Editing a nanobody against a putative Clostridium ribonuclease Z

The target was a putative ribonuclease Z from Clostridium, possibly a single domain of it: MVLGEERRGIYLSVITDTRPIESIKKFIKDSDLFICEGTYGKDEDIEKAIKNKHMTFREAANLAKEAKVKKMLLTHFTPAMLEPAEYLENAKEVFENTIIGEDRMIFNLNFEEDKNFQQK

The starting nanobody, numbered sequentially along its chain, was: QVQLVESGGGLVQAGGSLRLSCTASGYDFTIPASAWYRQAPGKERELVAAINSNGNTLYADSVKGRFTISRDNTKNTVSLQMDSLKPEDTAVYYCNAIVLLLSSGQLRLFWGQGTQVTVSS

In silico complex, binder last:
């Protein structure tokens, strides 16, 4: 490691329990990790997402793409979704760097990145 | 073990104000992101306000201009100032936080147990 190299914190944003309103894009812009709900995997569930004020995988991915985040982690799935990975391509078609999160939302950062993380 | 504790709820007349606080206690952590949610009886939990690791804030349309989220990193506290309260704001309010556990390097999501806000006309 070269002395004097720039150090930056990891920019992290979390969005759950909301529709994909326009102000979210500014809020999450340029995040290194965007953790977002994906309550509904299928595009056909759009009316349910609107009624219950949640998102589909594709809607979350549109936010990630437009806000130019580096990685999106989907979480907060409807209990009826037994296999979230089955619908992952609905998100990846729009934003390739999407992963499926675990129920408890545990994400391990490498040791160097964790040490550099800063609150704002 | 990290714990989040909400305080500041209660009964208030419409048009009044309350300030909620959410304080994280524990050992060897930082809090890069936090938010306030609310859940009224028979409704889905909904996002009220959020603050991310770069300090940007987000508000639900229904509270914008009336509520203000802020944090004090020296006290590990996230607050929600609620002004011009309406009966429709009646709910249990929950804070959450993304916590970076320094000993393990893990990001974990913690929730508080909630504090009741009741706004009467």
């Amino acid at each position: 490691m070269v002395l004097g190299e720039e150090r930056r914190g990891i920019y992290l944003s979390v969005i759950t329990d909301t529709r994909p309103i326009e102000s979210i894009k500014k809020f999450i812009k340029d995040s290194d990790l965007f953790i977002c709900e994906g309550t509904y995997g299928k595009d056909e569930d759009i009316e349910k997402a609107i009624k219950n004020k949640h998102m589909t995988f594709r809607e979350a991915a549109n936010l990630a793409k437009e806000a130019k985040v580096k990685k999106m982690l989907l979480t907060h799935f409807t209990p009826a979704m037994l296999e979230p990975a089955e619908y992952l391509e609905n998100a990846k078609e729009v934003f390739e760097n999407t992963i499926i999160g675990e129920d408890r939302m545990i994400f391990n950062l490498n040791f160097e990145e964790d040490k550099n993380f800063q609150q704002k | 073990q990290v714990q989040l504790v909400e305080s500041g709820g209660g009964l208030v007349q419409a048009g009044g104000s309350l300030r909620l606080s959410c304080t994280a206690s524990g050992y060897d952590f930082t809090i890069p992101a936090s938010a306030w949610y609310r859940q009224a009886p028979g409704k889905e939990r909904e996002l009220v306000a959020a603050i991310n690791s770069n300090g940007n804030t987000l508000y639900a349309d229904s509270v914008k201009g009336r509520f203000t989220i802020s944090r004090d990193n020296t006290k590990n506290t996230v607050s929600l100032q609620m002004d011009s309260l309406k009966p429709e704001d009646t709910a249990v309010y929950y804070c959450n936080a993304i916590v970076l556990l320094l000993s393990s390097g893990q990001l974990r999501l913690f929730w508080g147990q909630g504090t009741q806000v009741t706004v009467s006309s």

All structures and binding effects described here were computed, and none were measured.

The first variant made the edit N52Y in the binder's CDR2. N52 had rested against the target's S13 and F27, hydrogen bonding to S13 and to the backbone of F27. The predicted outcome for engagement of the target was a large loss. The variant could not be placed on the target reliably, perhaps because tyrosine was too big for the space. The starting design remained the template, the best design so far and the base for the next edit.

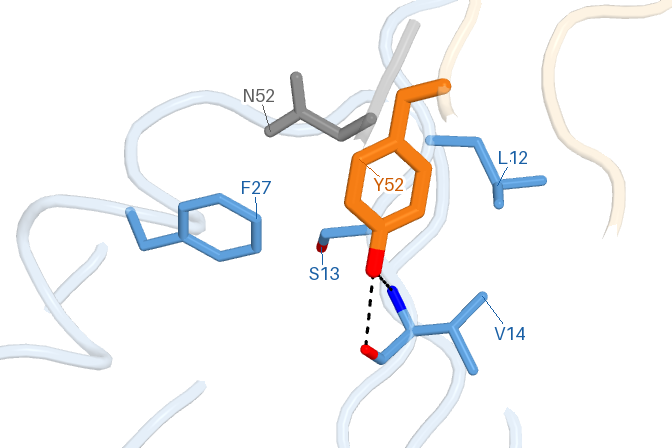
N52Y beside target L12, S13, V14 and F27, with the old side chain in gray, the new one in orange and the target's residues in blue. Here and below, any dashes link polar atoms that lie close in one sampled model; the text goes by what most predictions agree on, which may be fewer bonds.

N52H replaced the same asparagine, the partner of target S13 and F27. It yielded a binder predicted to grip about as firmly as the template, which stayed in place. Histidine lay against target Y11 and F27 and hydrogen bonded to the backbone of L12. The binder's N56 gained a hydrogen bond to Y11, while its S53 lost its bonds to the target backbone. A compact polar ring apparently allowed an even trade.

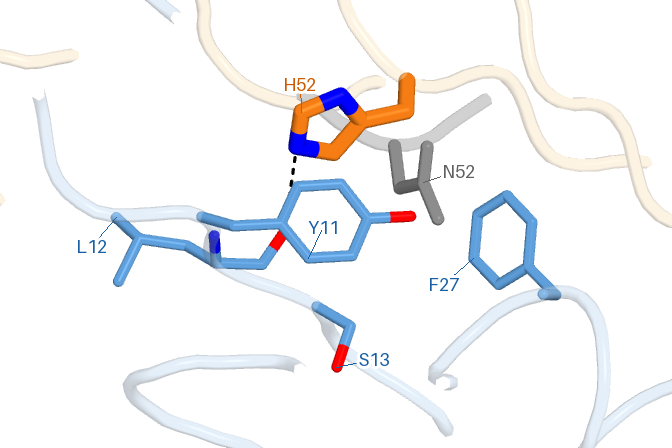
N52H with target Y11, L12, S13 and F27.

In CDR3, G105V changed a glycine that formed a backbone-to-backbone hydrogen bond with target L109. The variant was predicted to be on par with the template and was not kept. Valine preserved the bond and added side-chain contact with L109, which seemed to count for little.

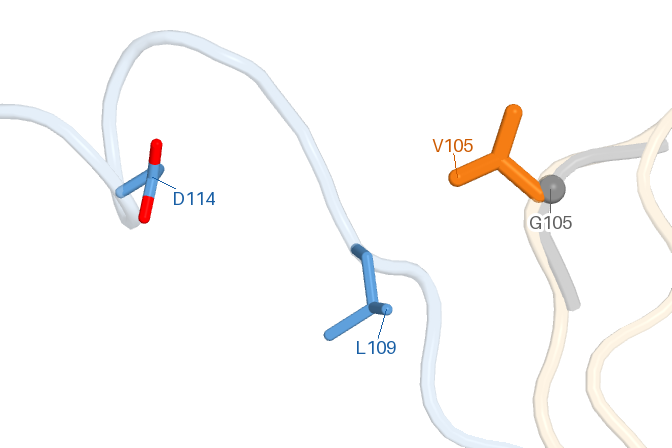
G105V with target L109 and D114.

N52M returned to the asparagine that hydrogen bonded to target S13 and F27. The computed effect was a large loss, with no dependable binding pose. Methionine is long, flexible and poor at hydrogen bonding. Together with the tyrosine and histidine results, this suggested that the position needed a side chain both compact and polar.

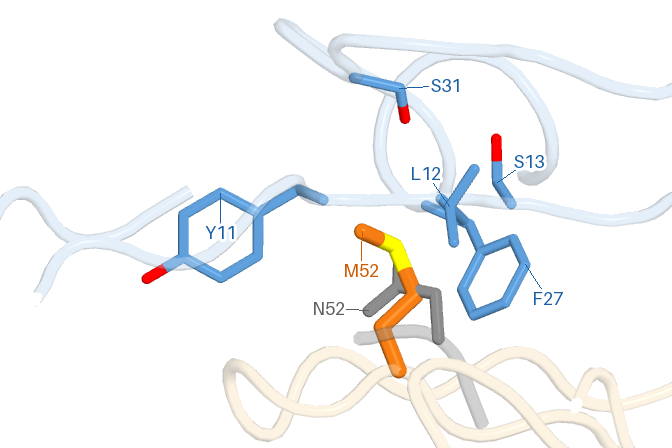
N52M with target Y11, L12, S13, F27 and S31.

A50W changed a CDR2 alanine that sat against F27, on a target helix. The resulting binder was predicted to grip far less firmly than the template. It settled into no convincing pose, probably because the large indole ring could not fit where a methyl group had.

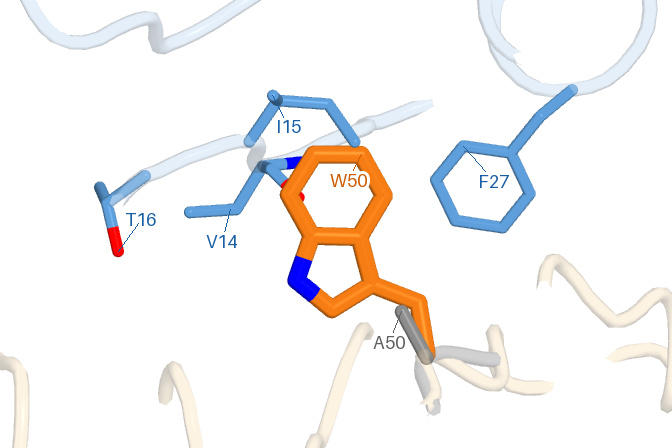
A50W laid onto the earlier design's pose, with target V14, I15, T16 and F27.

L100I altered a CDR3 leucine that touched target F117. Predicted binding was about level with the template, so the edit was dropped. Isoleucine made no lasting contact with the target, which suggested that the F117 contact had contributed little.

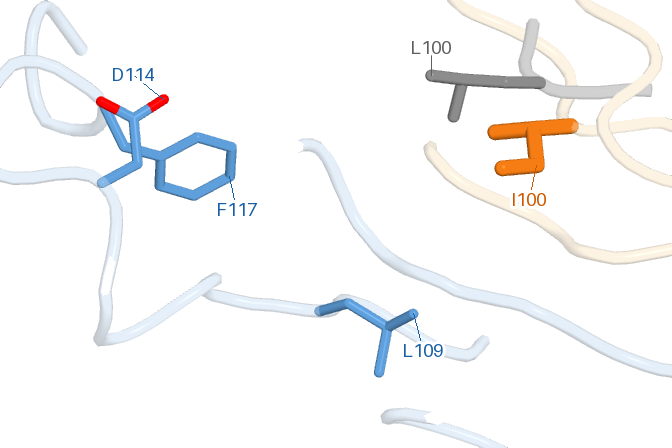
L100I with target L109, D114 and F117.

G55T added a side chain to a CDR2 glycine that had no consistent contact with the target. Modelled engagement was essentially unchanged, and the template stood. Threonine did not engage the target either, so it presumably had little to gain or disturb.

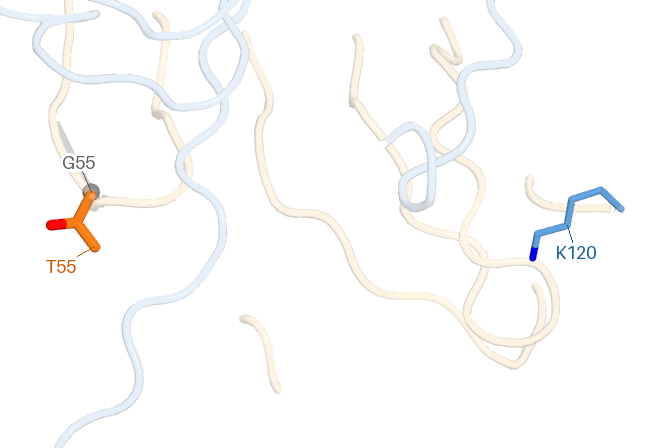
G55T with target K120.

I51V shortened a CDR2 isoleucine that only grazed target F27. This binder was expected to hold on about as firmly as the template and was set aside. Valine brushed F27 just as lightly, consistent with a position at the margin of the interface.

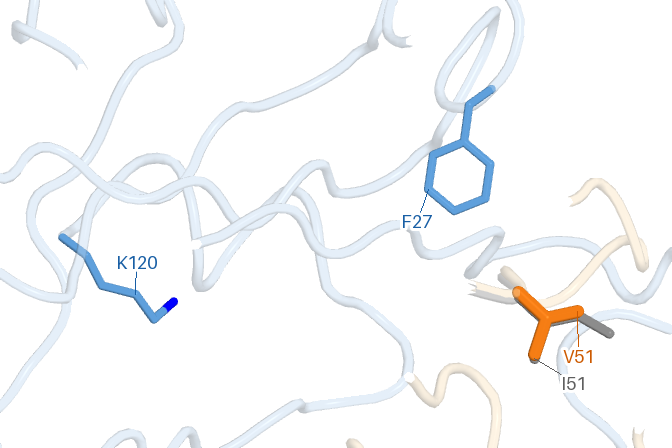
I51V with target F27 and K120.

S53D changed a CDR2 serine that hydrogen bonded to the backbone of target I10 and L12, including a backbone-to-backbone bond with L12. The prediction was a better binder, and this variant became the template. Aspartate made no persistent target contact, and the binder's N52 lost its hydrogen bonds to target S13 and F27. The contacts did not explain the gain, though they suggested that those particular bonds were dispensable.

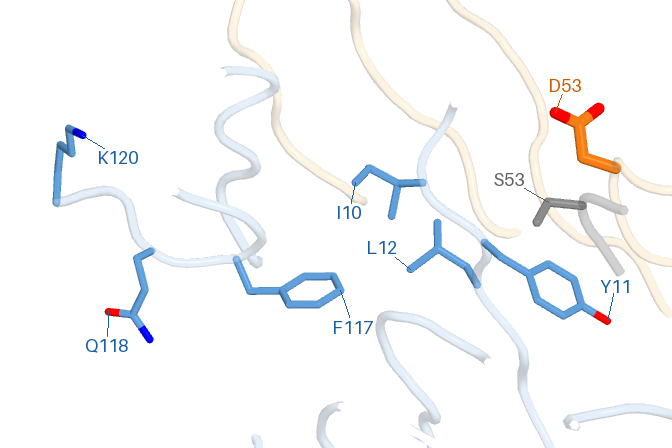
S53D with target I10, Y11, L12, F117, Q118 and K120.

I98L, in CDR3, changed an isoleucine that leaned on target V14 in the new template. The predicted outcome was an improvement, and the edit was carried forward alongside S53D. Leucine reached L12, V14 and I35, all on target strands, while the binder's Q106 lost contact with target I106. Leucine is the same size as isoleucine but branches farther from the backbone, which probably let it cover this hydrophobic patch more fully.

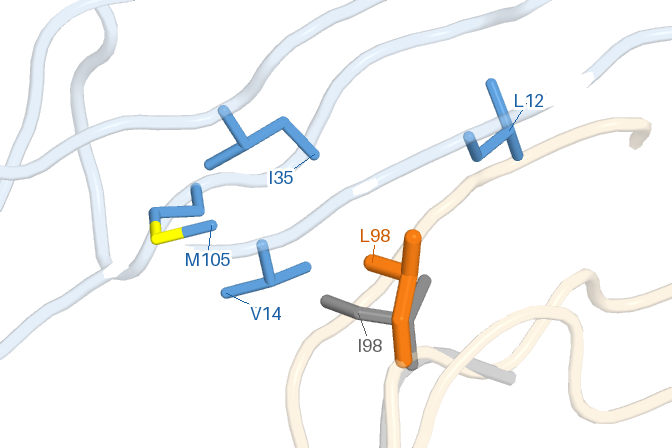
I98L with target L12, V14, I35 and M105.

I51F put an aromatic ring in place of the isoleucine that skimmed target F27. The variant was predicted to grip less firmly than the template and was discarded. Phenylalanine still hardly met F27, but contacts shifted elsewhere. The binder's N52 gave up its hydrogen bond and packing with target Y11 and bonded to the backbone of F27. The binder's Q106 regained target I106, and its L109 lost target M105. Since valine had been tolerated, the added bulk may have nudged the loops out of position.

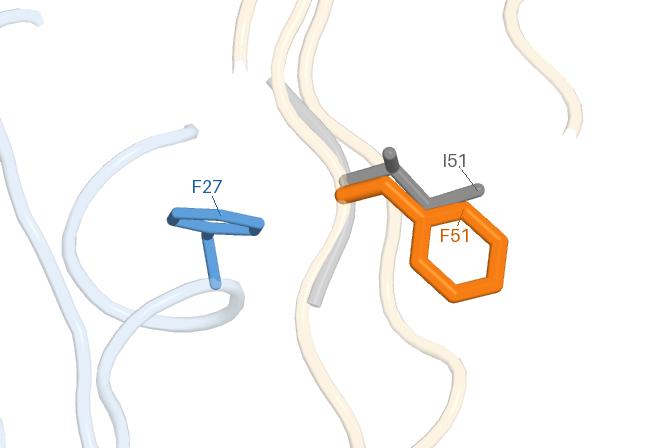
I51F with target F27.

L58P replaced a CDR2 leucine that lay across S23, I24 and F27 on the target helix. The result was likely a poorer binder by prediction, and it was not kept. Proline touched the same residues, but the binder's N52 traded target Y11 for a hydrogen bond to the L12 backbone, and its N56 moved from target F27 to K26. Proline restricts the backbone and lacks an amide hydrogen, so it may have distorted CDR2.

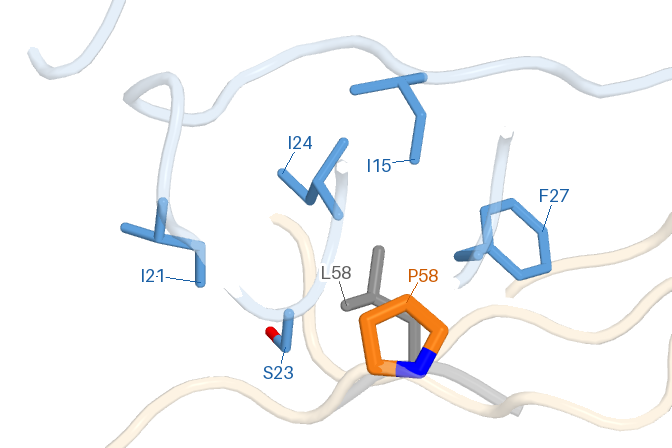
L58P with target I15, I21, S23, I24 and F27.

A50F revisited the alanine resting on target F27. The computed outcome was a large loss, and no trustworthy pose emerged. Two phenyl rings can pack well together, but as with tryptophan, there seemed to be no room for a ring here.

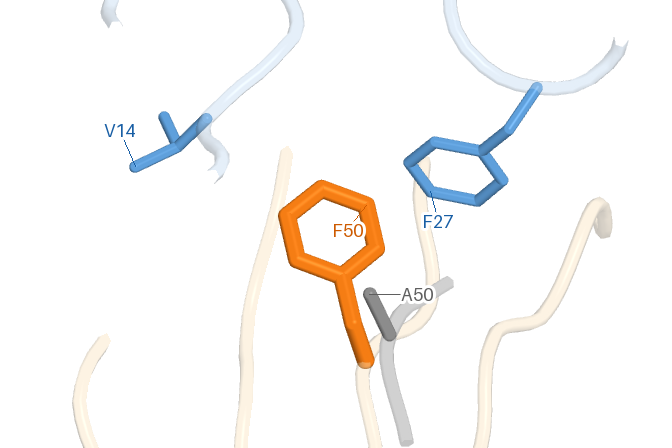
A50F with target V14 and F27.

D53E lengthened the template's aspartate, which made only glancing contact with target Y11. It gave a binder predicted to grip just as firmly, and aspartate was retained. Glutamate found no regular partner. The binder's N52, L100 and Q106 picked up contacts with target S13, L109 and I106 respectively, while its N56 lost F27. The two acids appeared interchangeable.

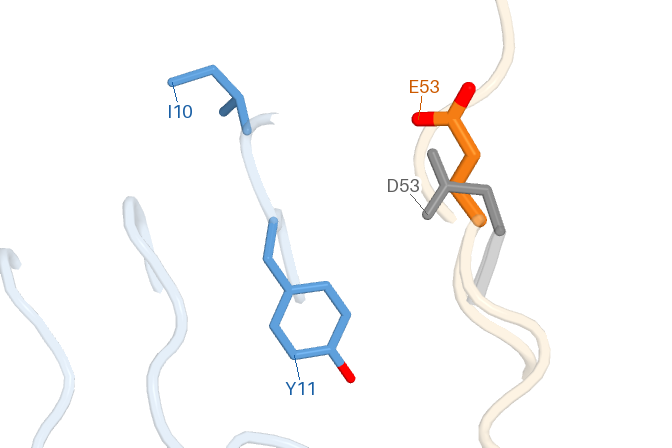
D53E with target I10 and Y11.

G105T again replaced the glycine whose backbone paired with target L109. The variant was predicted to match the template, which was left unchanged. Threonine kept the backbone bond, as valine had, so this position probably contributed mainly through its main chain.

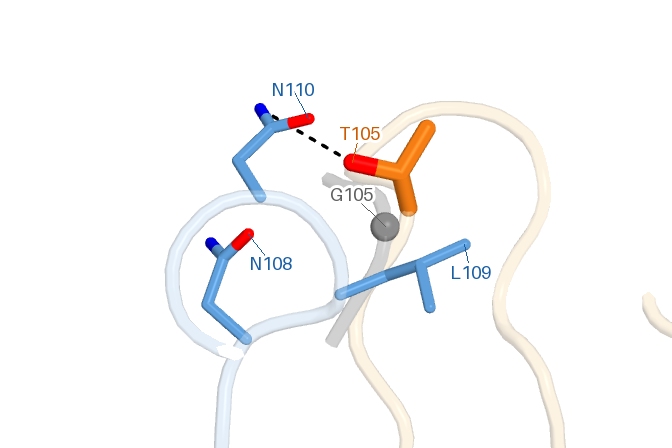
G105T with target N108, L109 and N110.

L107W enlarged a CDR3 leucine that nestled against target L12, F107 and L109 and paired its backbone with F107. The predicted effect on engagement was a loss, and the edit was not adopted. Tryptophan kept those contacts and also reached target I10, but the backbone bond between the binder's G105 and target L109 disappeared. The larger ring may have pried that part of CDR3 away, costing more than the extra contact returned.

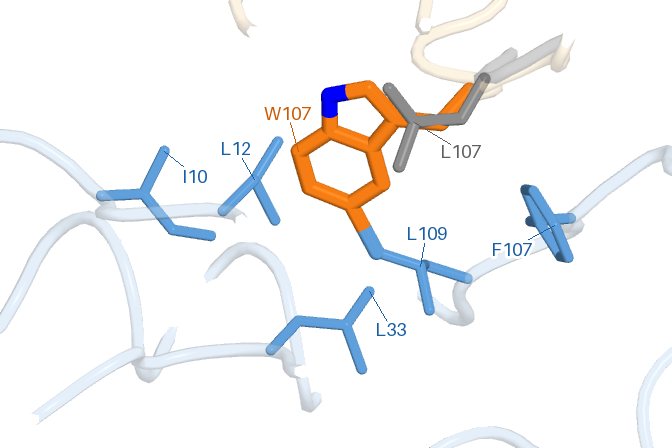
L107W with target I10, L12, L33, F107 and L109.

The best design overall carried S53D and I98L. It was predicted to bind far better than the starting nanobody, with a confidently modelled interface.

Its sequence was: QVQLVESGGGLVQAGGSLRLSCTASGYDFTIPASAWYRQAPGKERELVAAINDNGNTLYADSVKGRFTISRDNTKNTVSLQMDSLKPEDTAVYYCNALVLLLSSGQLRLFWGQGTQVTVSS

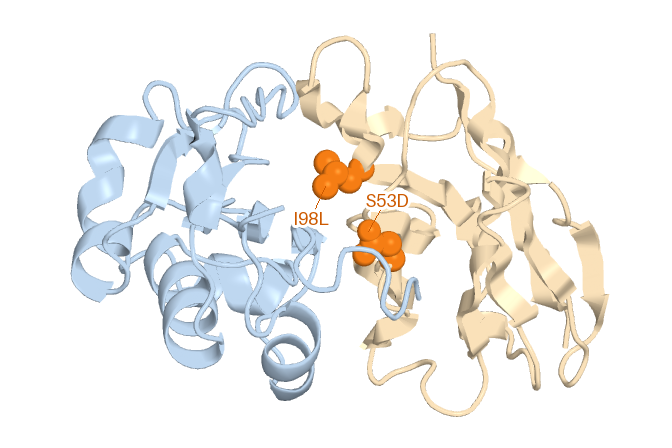
The final complex, with the target in pale blue, the binder in pale orange and the side chains that differ from the start as orange spheres.

For this target, the predictions favor well-fitted side chains over added bulk. In CDR3, they favor leucine at 98, covering target L12, V14 and I35, and leucine at 107, against target L12, F107 and L109. The backbone bonds from binder positions 105 and 107 to target L109 and F107 look worth preserving, and 105 can be glycine, valine or threonine.

In CDR2, they favor a small alanine at 50 against target F27, a compact polar asparagine or histidine at 52 by Y11 and F27, and leucine at 58 across S23, I24 and F27. An acidic residue is preferred at 53, for reasons the contacts leave open, while 55 and 100 tolerated the edits tried. The binder's framework also contributes in the model, although it was never edited: Y37 and L47 meet the target's T16 to T18 loop, and R45 and E46 form salt bridges with target D17 and K53.

The predictions argue most strongly against large aromatics at binder position 50 and tyrosine or methionine at 52. They also disfavor phenylalanine at 51, proline at 58 and tryptophan at 107.